Side-chain substitutions in a minibinder against chromosome partition protein Smc

The surface covered by the binder lay along the helices at the two ends of the Smc sequence studied here, where hydrophobic side chains were interspersed with lysines and acidic residues. The starting design, a 92-residue minibinder, met this surface with its second and third helices. All structures and effects on binding described here were inferred by computation, and none was observed experimentally.

Target sequence: MKKIINSVNEKLESLILKYKDSIDEANNKIVGELNAQHKRLQNIQNKIQELSIDYRNLEQAILKDKNEAIVPSLKDLKRSCSEKLKLSEEIKKDILFIIENLHKEIRSNNKEFRLFKEKIQTIQNSITDLCKN

Starting binder sequence: SEKRYEKAVKKLNKAIANAEKVLEGDSSSDEVLKALRDLVDALSEALDAVEDLAADPSGDYRGLIKAGQKLIRKGLDIAQKLLDVLKEIKSQ

Computed backbone of the complex, before any changes:
Amino acid sequence: MKKIINSVNEKLESLILKYKDSIDEANNKIVGELNAQHKRLQNIQNKIQELSIDYRNLEQAILKDKNEAIVPSLKDLKRSCSEKLKLSEEIKKDILFIIENLHKEIRSNNKEFRLFKEKIQTIQNSITDLCKN
Amino acid sequence: SEKRYEKAVKKLNKAIANAEKVLEGDSSSDEVLKALRDLVDALSEALDAVEDLAADPSGDYRGLIKAGQKLIRKGLDIAQKLLDVLKEIKSQ
């Protein structure tokens, strides 16, 4: 009886460690994906900044050249720039949503480990109570 | 990895089914202890298999990992029930 119970208790302790290793492995993969998404975010933010400068420069060129024949072409370029800005802002929103969900996944994984550990500790307490007598 | 996982899940399901039978019957303390030991052994093998899938770069195994973790949690609940029965037997 005692020998079997001690063997079970030793295996329960090793289960905590194995589960933690599994959670850490999963979270490390998510951190790697977070790093990739932060690089994407920086790139799209830089593109939005460049397009915003281009849009402003096109506005100034149109005002300066009101009486010149190139204004219709400049207005076409301004519209194209505005469309690219709208698309880039939607991509930025998508990236931020992905980042938020990755953080939620890490929190969920950590919560699952806490619940698993608590369940094992409850079982270990039951073993201790059983062995007192 | 998938082969190890399938084997471990089959063993864990068998250990759970046996433990449930032991809980339903008028089982001796030796029968309850054997069921508990077999269940914890199967839990350990299942967790090893889940860990191997988590580390495997060859595929996306998130669905299998979640299913395995759920089965392991069920096995822990049953292990607690077996211990509760042992406590009742000892207190008599």

Each variant carried several binder substitutions and was compared with the parent, meaning the best design up to that point.

The variant with Leu33Ala, Ile65Val and Gln69Gly ranked higher than the starting design and became the parent. In helix 2, Leu33 had rested on target Met1 and Ile5, whereas alanine met target Ile4. In helix 3, Gly69 gave up most of the glutamine's contact with target Tyr19, and position 65 had no steady partner before or after. Binder Leu47 and Ile72 both gained contact with target Phe116, and binder Glu51 formed a backbone hydrogen bond with target Ser22. The smaller side chains may have let the helices settle closer, although no single substitution could be credited.

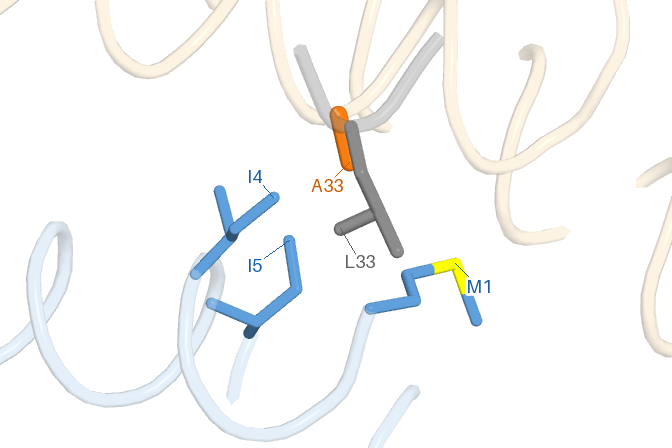
Leu33Ala near target Met1, Ile4 and Ile5, with the old side chain in gray, the new one in orange and target residues in blue. Here and below, any dashes link polar atoms that lie close in one sampled model; a bond that most other predictions lack is treated as absent in the text.

Leu47Ile with Asp77Glu was predicted to impair binding severely, and no reliable bound arrangement emerged. Leu47 had occupied a patch formed by target Leu15, Lys18, Tyr19 and Phe116, while Asp77 in helix 3 had formed a salt bridge with target Lys119. Glutamate preserved the charge, so the more plausible cause was isoleucine, which branches close to the backbone and may have fitted the patch poorly.

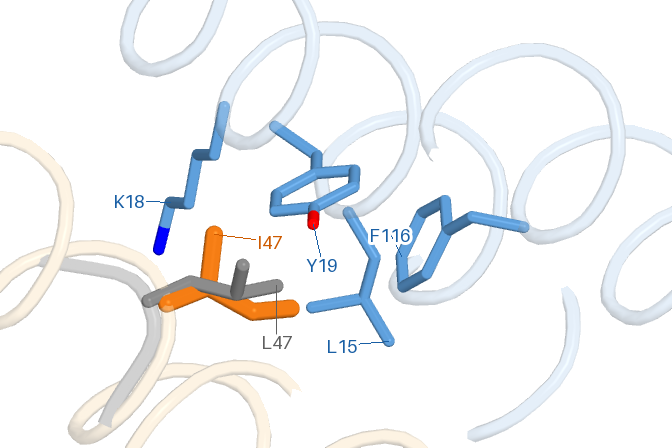
Leu47Ile, laid onto the parent's pose, with target Leu15, Lys18, Tyr19 and Phe116.

With Asp48Lys and Leu76Asn, the modelled interface deteriorated sharply, leaving the binder's placement uncertain. Lysine put a positive charge where Asp48 had paired with target Lys18. Asparagine put a polar amide where Leu76, in helix 3, had nestled among target Phe116, Lys119, Ile120 and Ile123. Charge repulsion or lost hydrophobic contact could each have been responsible.

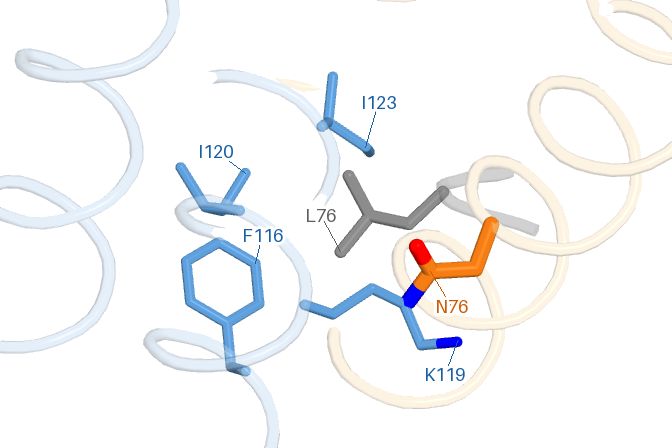
Leu76Asn, laid onto the parent's pose, with target Phe116, Lys119, Ile120 and Ile123.

Val40Glu, Leu47Trp and Leu53Gln together ranked far lower and gave no dependable model of the complex. Val40 had lain against target Val8 and Lys11, so glutamate brought charge to a partly nonpolar site. Tryptophan may have been too bulky for the patch around position 47. Leu53 had only grazed target Lys29.

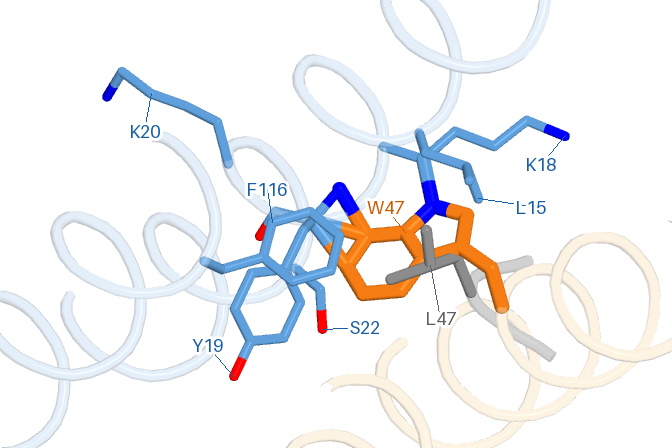
Leu47Trp with target Leu15, Lys18, Tyr19, Lys20, Ser22 and Phe116.

The combination of Ser44Asp, Leu47Phe and Asp56Gln ranked about level with the parent and was not retained. Ser44 had hydrogen-bonded to target Lys18, and aspartate formed salt bridges with both that lysine and target Lys11. Phe47 kept target Leu15, Lys18 and Tyr19 but lost Phe116. Backbone hydrogen bonds to target Lys29 disappeared at binder Ala54 and at loop position 56. These gains and losses may have cancelled.

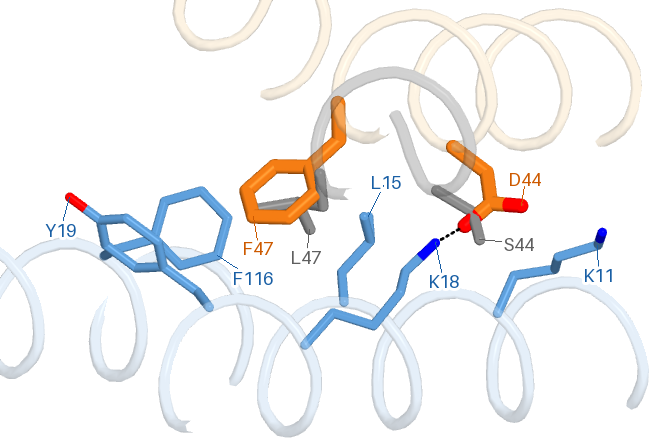
Leu47Phe and Ser44Asp with target Lys11, Leu15, Lys18, Tyr19 and Phe116.

A variant carrying Leu47Ile, Arg73Lys and Gln80Glu ranked much lower, with no credible docking. In helix 3, Arg73 had paired with target Glu112, and Gln80 had lain on target Ile123 while hydrogen-bonding to Ser126. Lysine shortened the reach of the positive charge, and glutamate placed a negative one beside a hydrophobic residue. The recurrence of Leu47Ile strengthened the suspicion that this site was sensitive to shape, without proving it.

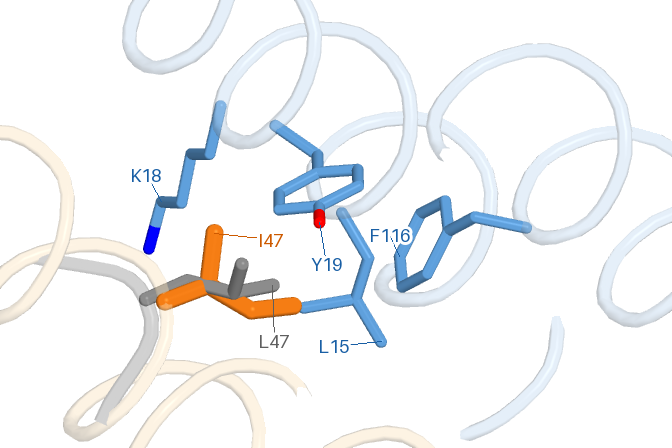
Leu47Ile, superimposed on the parent's pose, beside target Leu15, Lys18, Tyr19 and Phe116.

Lys34Met, Val50Gln and Leu76Trp left predicted binding essentially unchanged, and the parent was kept. Position 34 remained at the fringe of target Ile4, and Gln50 lost valine's faint contact with target Ser22. Trp76 retained target Lys119, Ile120 and Ile123, gave up Phe116 and reached across to Leu12 and Leu15. Binder Leu47 meanwhile lost target Lys18 and Tyr19. Position 76 thus appeared to accept a larger hydrophobic residue, perhaps at the expense of nearby packing.

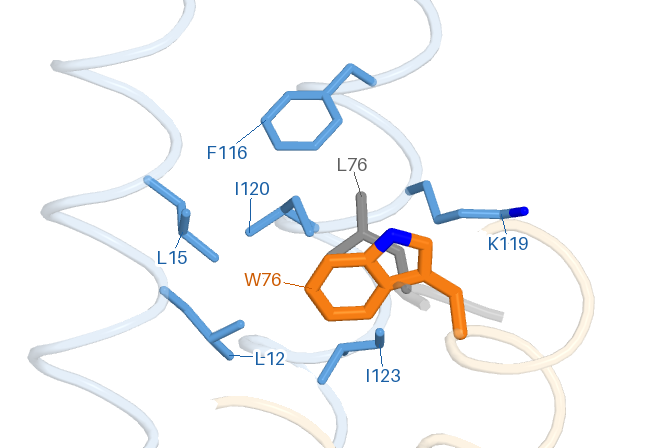
Leu76Trp with target Leu12, Leu15, Phe116, Lys119, Ile120 and Ile123.

Introducing Glu51Tyr, Leu76Asp and Leu83Thr was predicted to impair binding greatly, and the binder could not be placed with confidence. Tyrosine added bulk where Glu51 had sat by target Asp21 and Ser22. Aspartate brought charge into the hydrophobic site of Leu76, and threonine offered less nonpolar surface to target Ile123 and Ile127 than Leu83 had. The loss of the leucines in helix 3 was the likelier explanation.

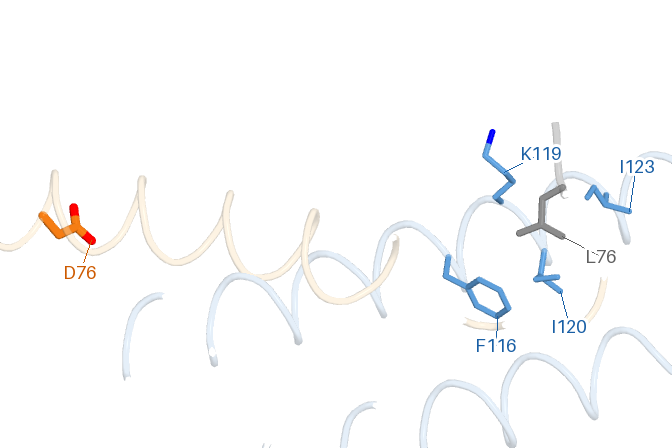
Leu76Asp, laid onto the parent's pose, with target Phe116, Lys119, Ile120 and Ile123.

The modelled interface neither improved nor deteriorated appreciably with Glu51Ser, Ala54Ser and Asp56Ser, which were not carried forward. Ser51 removed the negative charge near target Asp21 but also lost the backbone hydrogen bond with target Ser22. Positions 54 and 56 lost theirs with target Lys29. Either these bonds mattered little, or relief of the charge repulsion compensated for them.

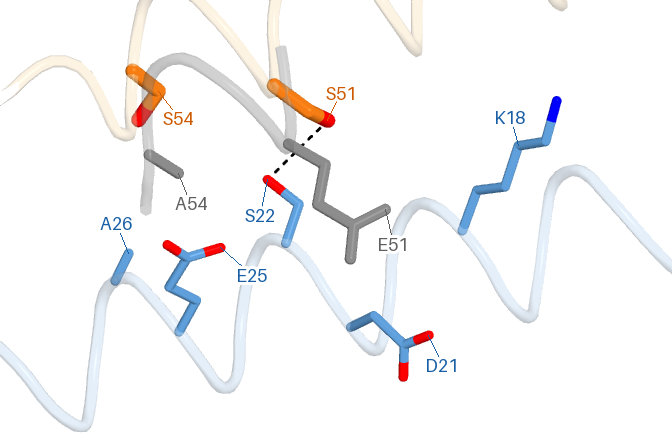
Ala54Ser and Glu51Ser with target Lys18, Asp21, Ser22, Glu25 and Ala26.

Asp48Glu, Glu51Ser and Leu76Arg ranked far below the parent and yielded no trustworthy complex. Glu48 conserved the charge facing target Lys18, and Ser51 had already appeared in a neutral variant. Suspicion therefore fell mainly on Arg76, whose positive charge would have entered a hydrophobic site next to target Lys119.

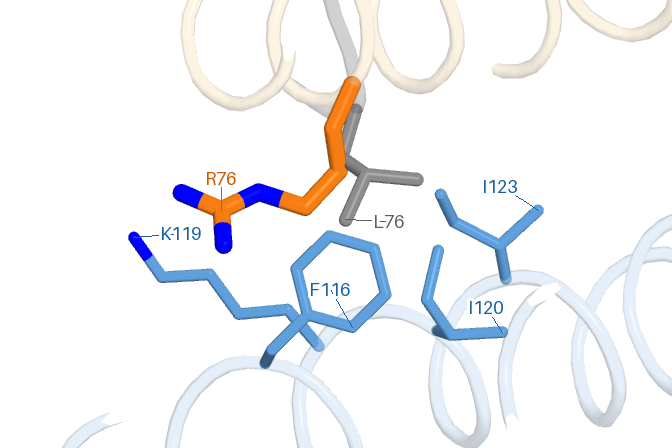
Leu76Arg with target Phe116, Lys119, Ile120 and Ile123.

The modelled interface deteriorated severely with Ser29Trp, Asp41Trp and Leu83Phe, and no binding position was well supported. Ser29, in helix 2, had merely brushed target Met1. Trp41 removed the acid that had paired with target Lys11, and Phe83 put a rigid ring where leucine had fitted against target Ile123 and Ile127. Crowding, the lost charge or both may have contributed.

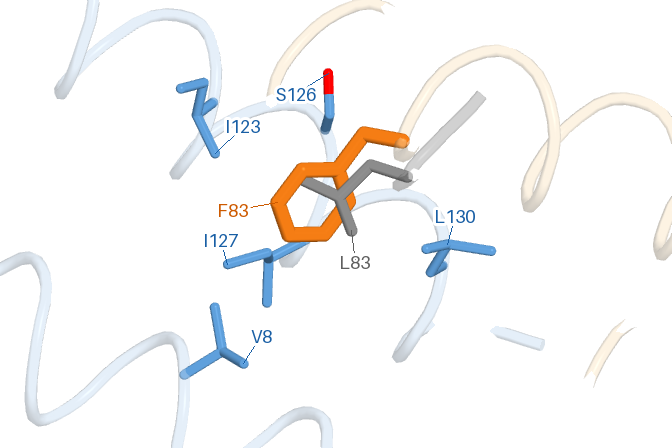
Leu83Phe with target Val8, Ile123, Ser126, Ile127 and Leu130.

Arg37Gln, Val50Leu and Glu51Gln, all in helix 2, were predicted to improve binding, and this variant became the parent. Gln37 lay against target Ile4 as arginine had. Whereas Val50 had scarcely reached target Ser22, the longer leucine packed against target Tyr19. Gln51 kept the backbone hydrogen bond with target Ser22 and rested on Asp21 without opposing its charge. Added hydrophobic contact and reduced repulsion were both plausible causes.

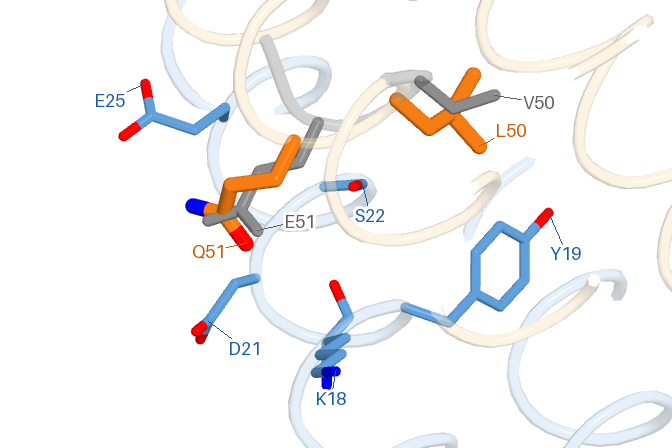
Glu51Gln and Val50Leu with target Lys18, Tyr19, Asp21, Ser22 and Glu25.

The variant with Arg73Trp, Leu76Asn and Asp77Ser ranked far lower. The binder shifted on the target, and none of the new side chains held a steady contact. The salt bridges to target Glu112 and Lys119 were gone, as was the packing around target Phe116. The disruption extended to helix 2, where Val40 lost target Val8 and Leu50 lost target Tyr19. This stretch of helix 3 therefore seemed to anchor the whole binder.

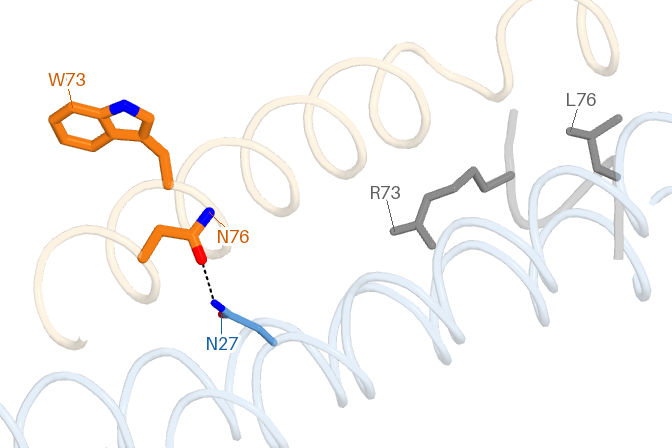
Leu76Asn and Arg73Trp, with the parent laid onto the variant's pose and target Asn27 drawn.

Ala54Val, Asp77Glu and Leu86Met produced no clear change in rank and were set aside. Val54 exchanged target Ser22 for Ala26 while keeping Glu25 and Lys29. Met86 added target Ile5 to the leucine's contact with Leu130, but Glu77 made only marginal contact with target Lys119. That Asp77Glu was tolerated here pointed further to Leu47Ile as the cause of their earlier joint result.

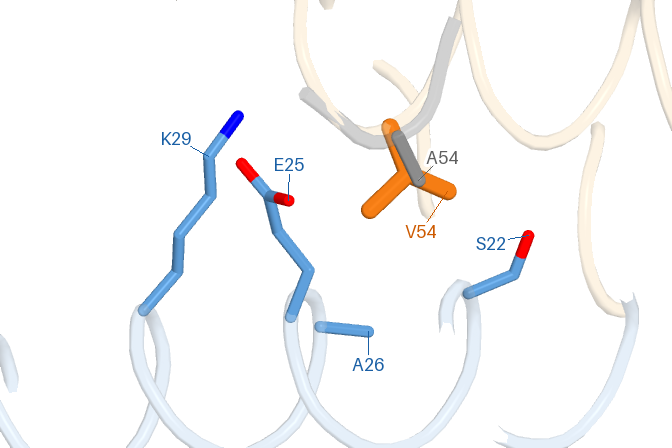
Ala54Val with target Ser22, Glu25, Ala26 and Lys29.

Asp48Glu, Asp56Glu and Arg73Ile ranked lower than the parent. The glutamates preserved the salt bridge with target Lys18 and the backbone hydrogen bond with target Lys29, respectively. Ile73 packed against target Leu115, Phe116 and Lys119 but could not replace arginine's salt bridge with target Glu112. Losing that pairing probably outweighed the added nonpolar contact.

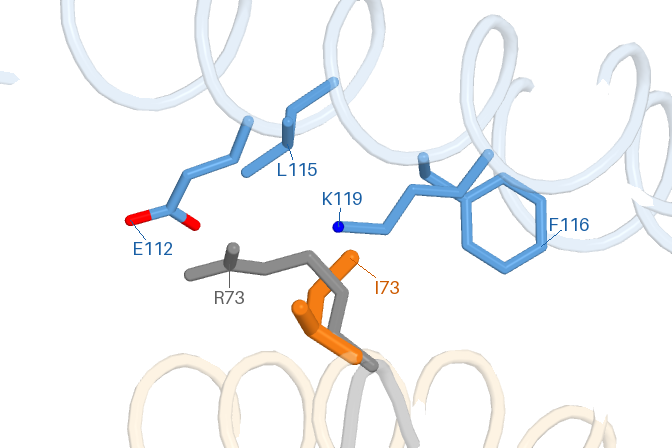
Arg73Ile with target Glu112, Leu115, Phe116 and Lys119.

Val40Glu, Arg62Asn and Gln80Val were predicted to impair binding heavily, leaving the complex poorly defined. Arg62, in helix 3, had formed salt bridges with target Glu33 and Glu105 and packed against Ala26 and Ile30, a reach that short, neutral asparagine lacked. Valine could not supply the side-chain hydrogen bond from Gln80 to target Ser126, and Glu40 again placed charge by target Val8. Any of these could have been responsible.

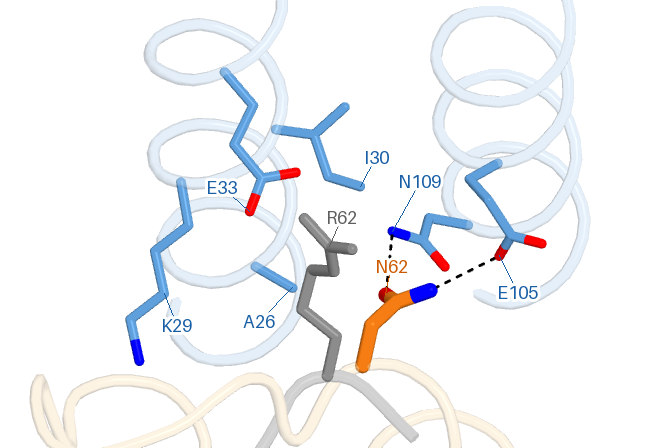
Arg62Asn with target Ala26, Lys29, Ile30, Glu33, Glu105 and Asn109.

With Asp48Gln and Ile72Met the modelled interface improved, and both were kept. Gln48 still lay against target Lys18, though without the salt bridge, and Met72 met target Phe116 as isoleucine had. Binder Val65 gained a backbone hydrogen bond with target Tyr19 and contacts with Ile23 and Ala26, while Ala54 lost its bond to target Lys29. The substituted residues' own contacts did not explain the gain, which may have reflected a closer seating of helix 3.

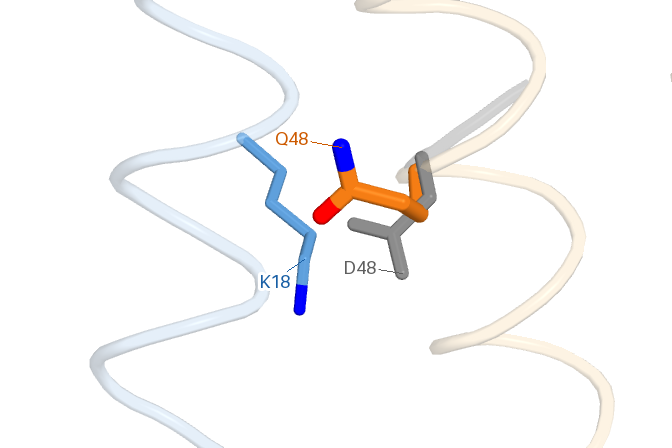
Asp48Gln with target Lys18.

This variant was the best design overall. It ranked far higher than the starting design, had a confidently predicted interface, and carried Leu33Ala, Arg37Gln, Asp48Gln, Val50Leu, Glu51Gln, Ile65Val, Gln69Gly and Ile72Met.

Final binder sequence: SEKRYEKAVKKLNKAIANAEKVLEGDSSSDEVAKALQDLVDALSEALQALQDLAADPSGDYRGLVKAGGKLMRKGLDIAQKLLDVLKEIKSQ

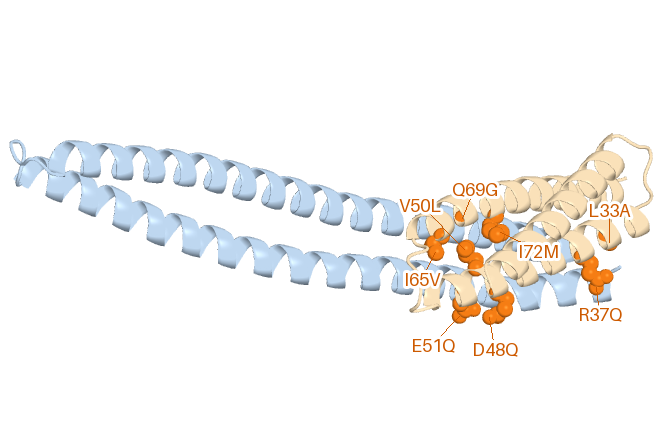
The whole final complex, with the target in pale blue, the binder in pale orange and side chains that differ from the start as orange spheres.

Although no substitution was tested alone, the predictions favored a hydrophobic centre built on binder Leu47, against target Leu15, Tyr19 and Phe116, and binder Leu76, against target Phe116, Ile120 and Ile123. Phenylalanine at 47 and tryptophan at 76 were tolerated without gain. The best design extended this surface with Val40 on target Val8, Leu50 on target Tyr19, Met72 on target Phe116 and Leu83 on target Ile123 and Ile127, with small residues at 33, 65 and 69.

Around that centre, the predictions favored binder arginines at 62, facing target Glu33 and Glu105, and at 73, facing target Glu112. Binder Asp41 and Asp77 paired with target Lys11 and Lys119, although the latter bridge appeared dispensable. Neutral glutamine suited binder positions 48, 51 and 80, beside target Lys18, Asp21 and Ser126. The changes to avoid, seen only in lower-ranked variants, were polar or charged residues at 76, isoleucine or tryptophan at 47, glutamate at 40, threonine or phenylalanine at 83, lysine at 48, and replacement of Asp41, Arg62, Arg73 or Gln80.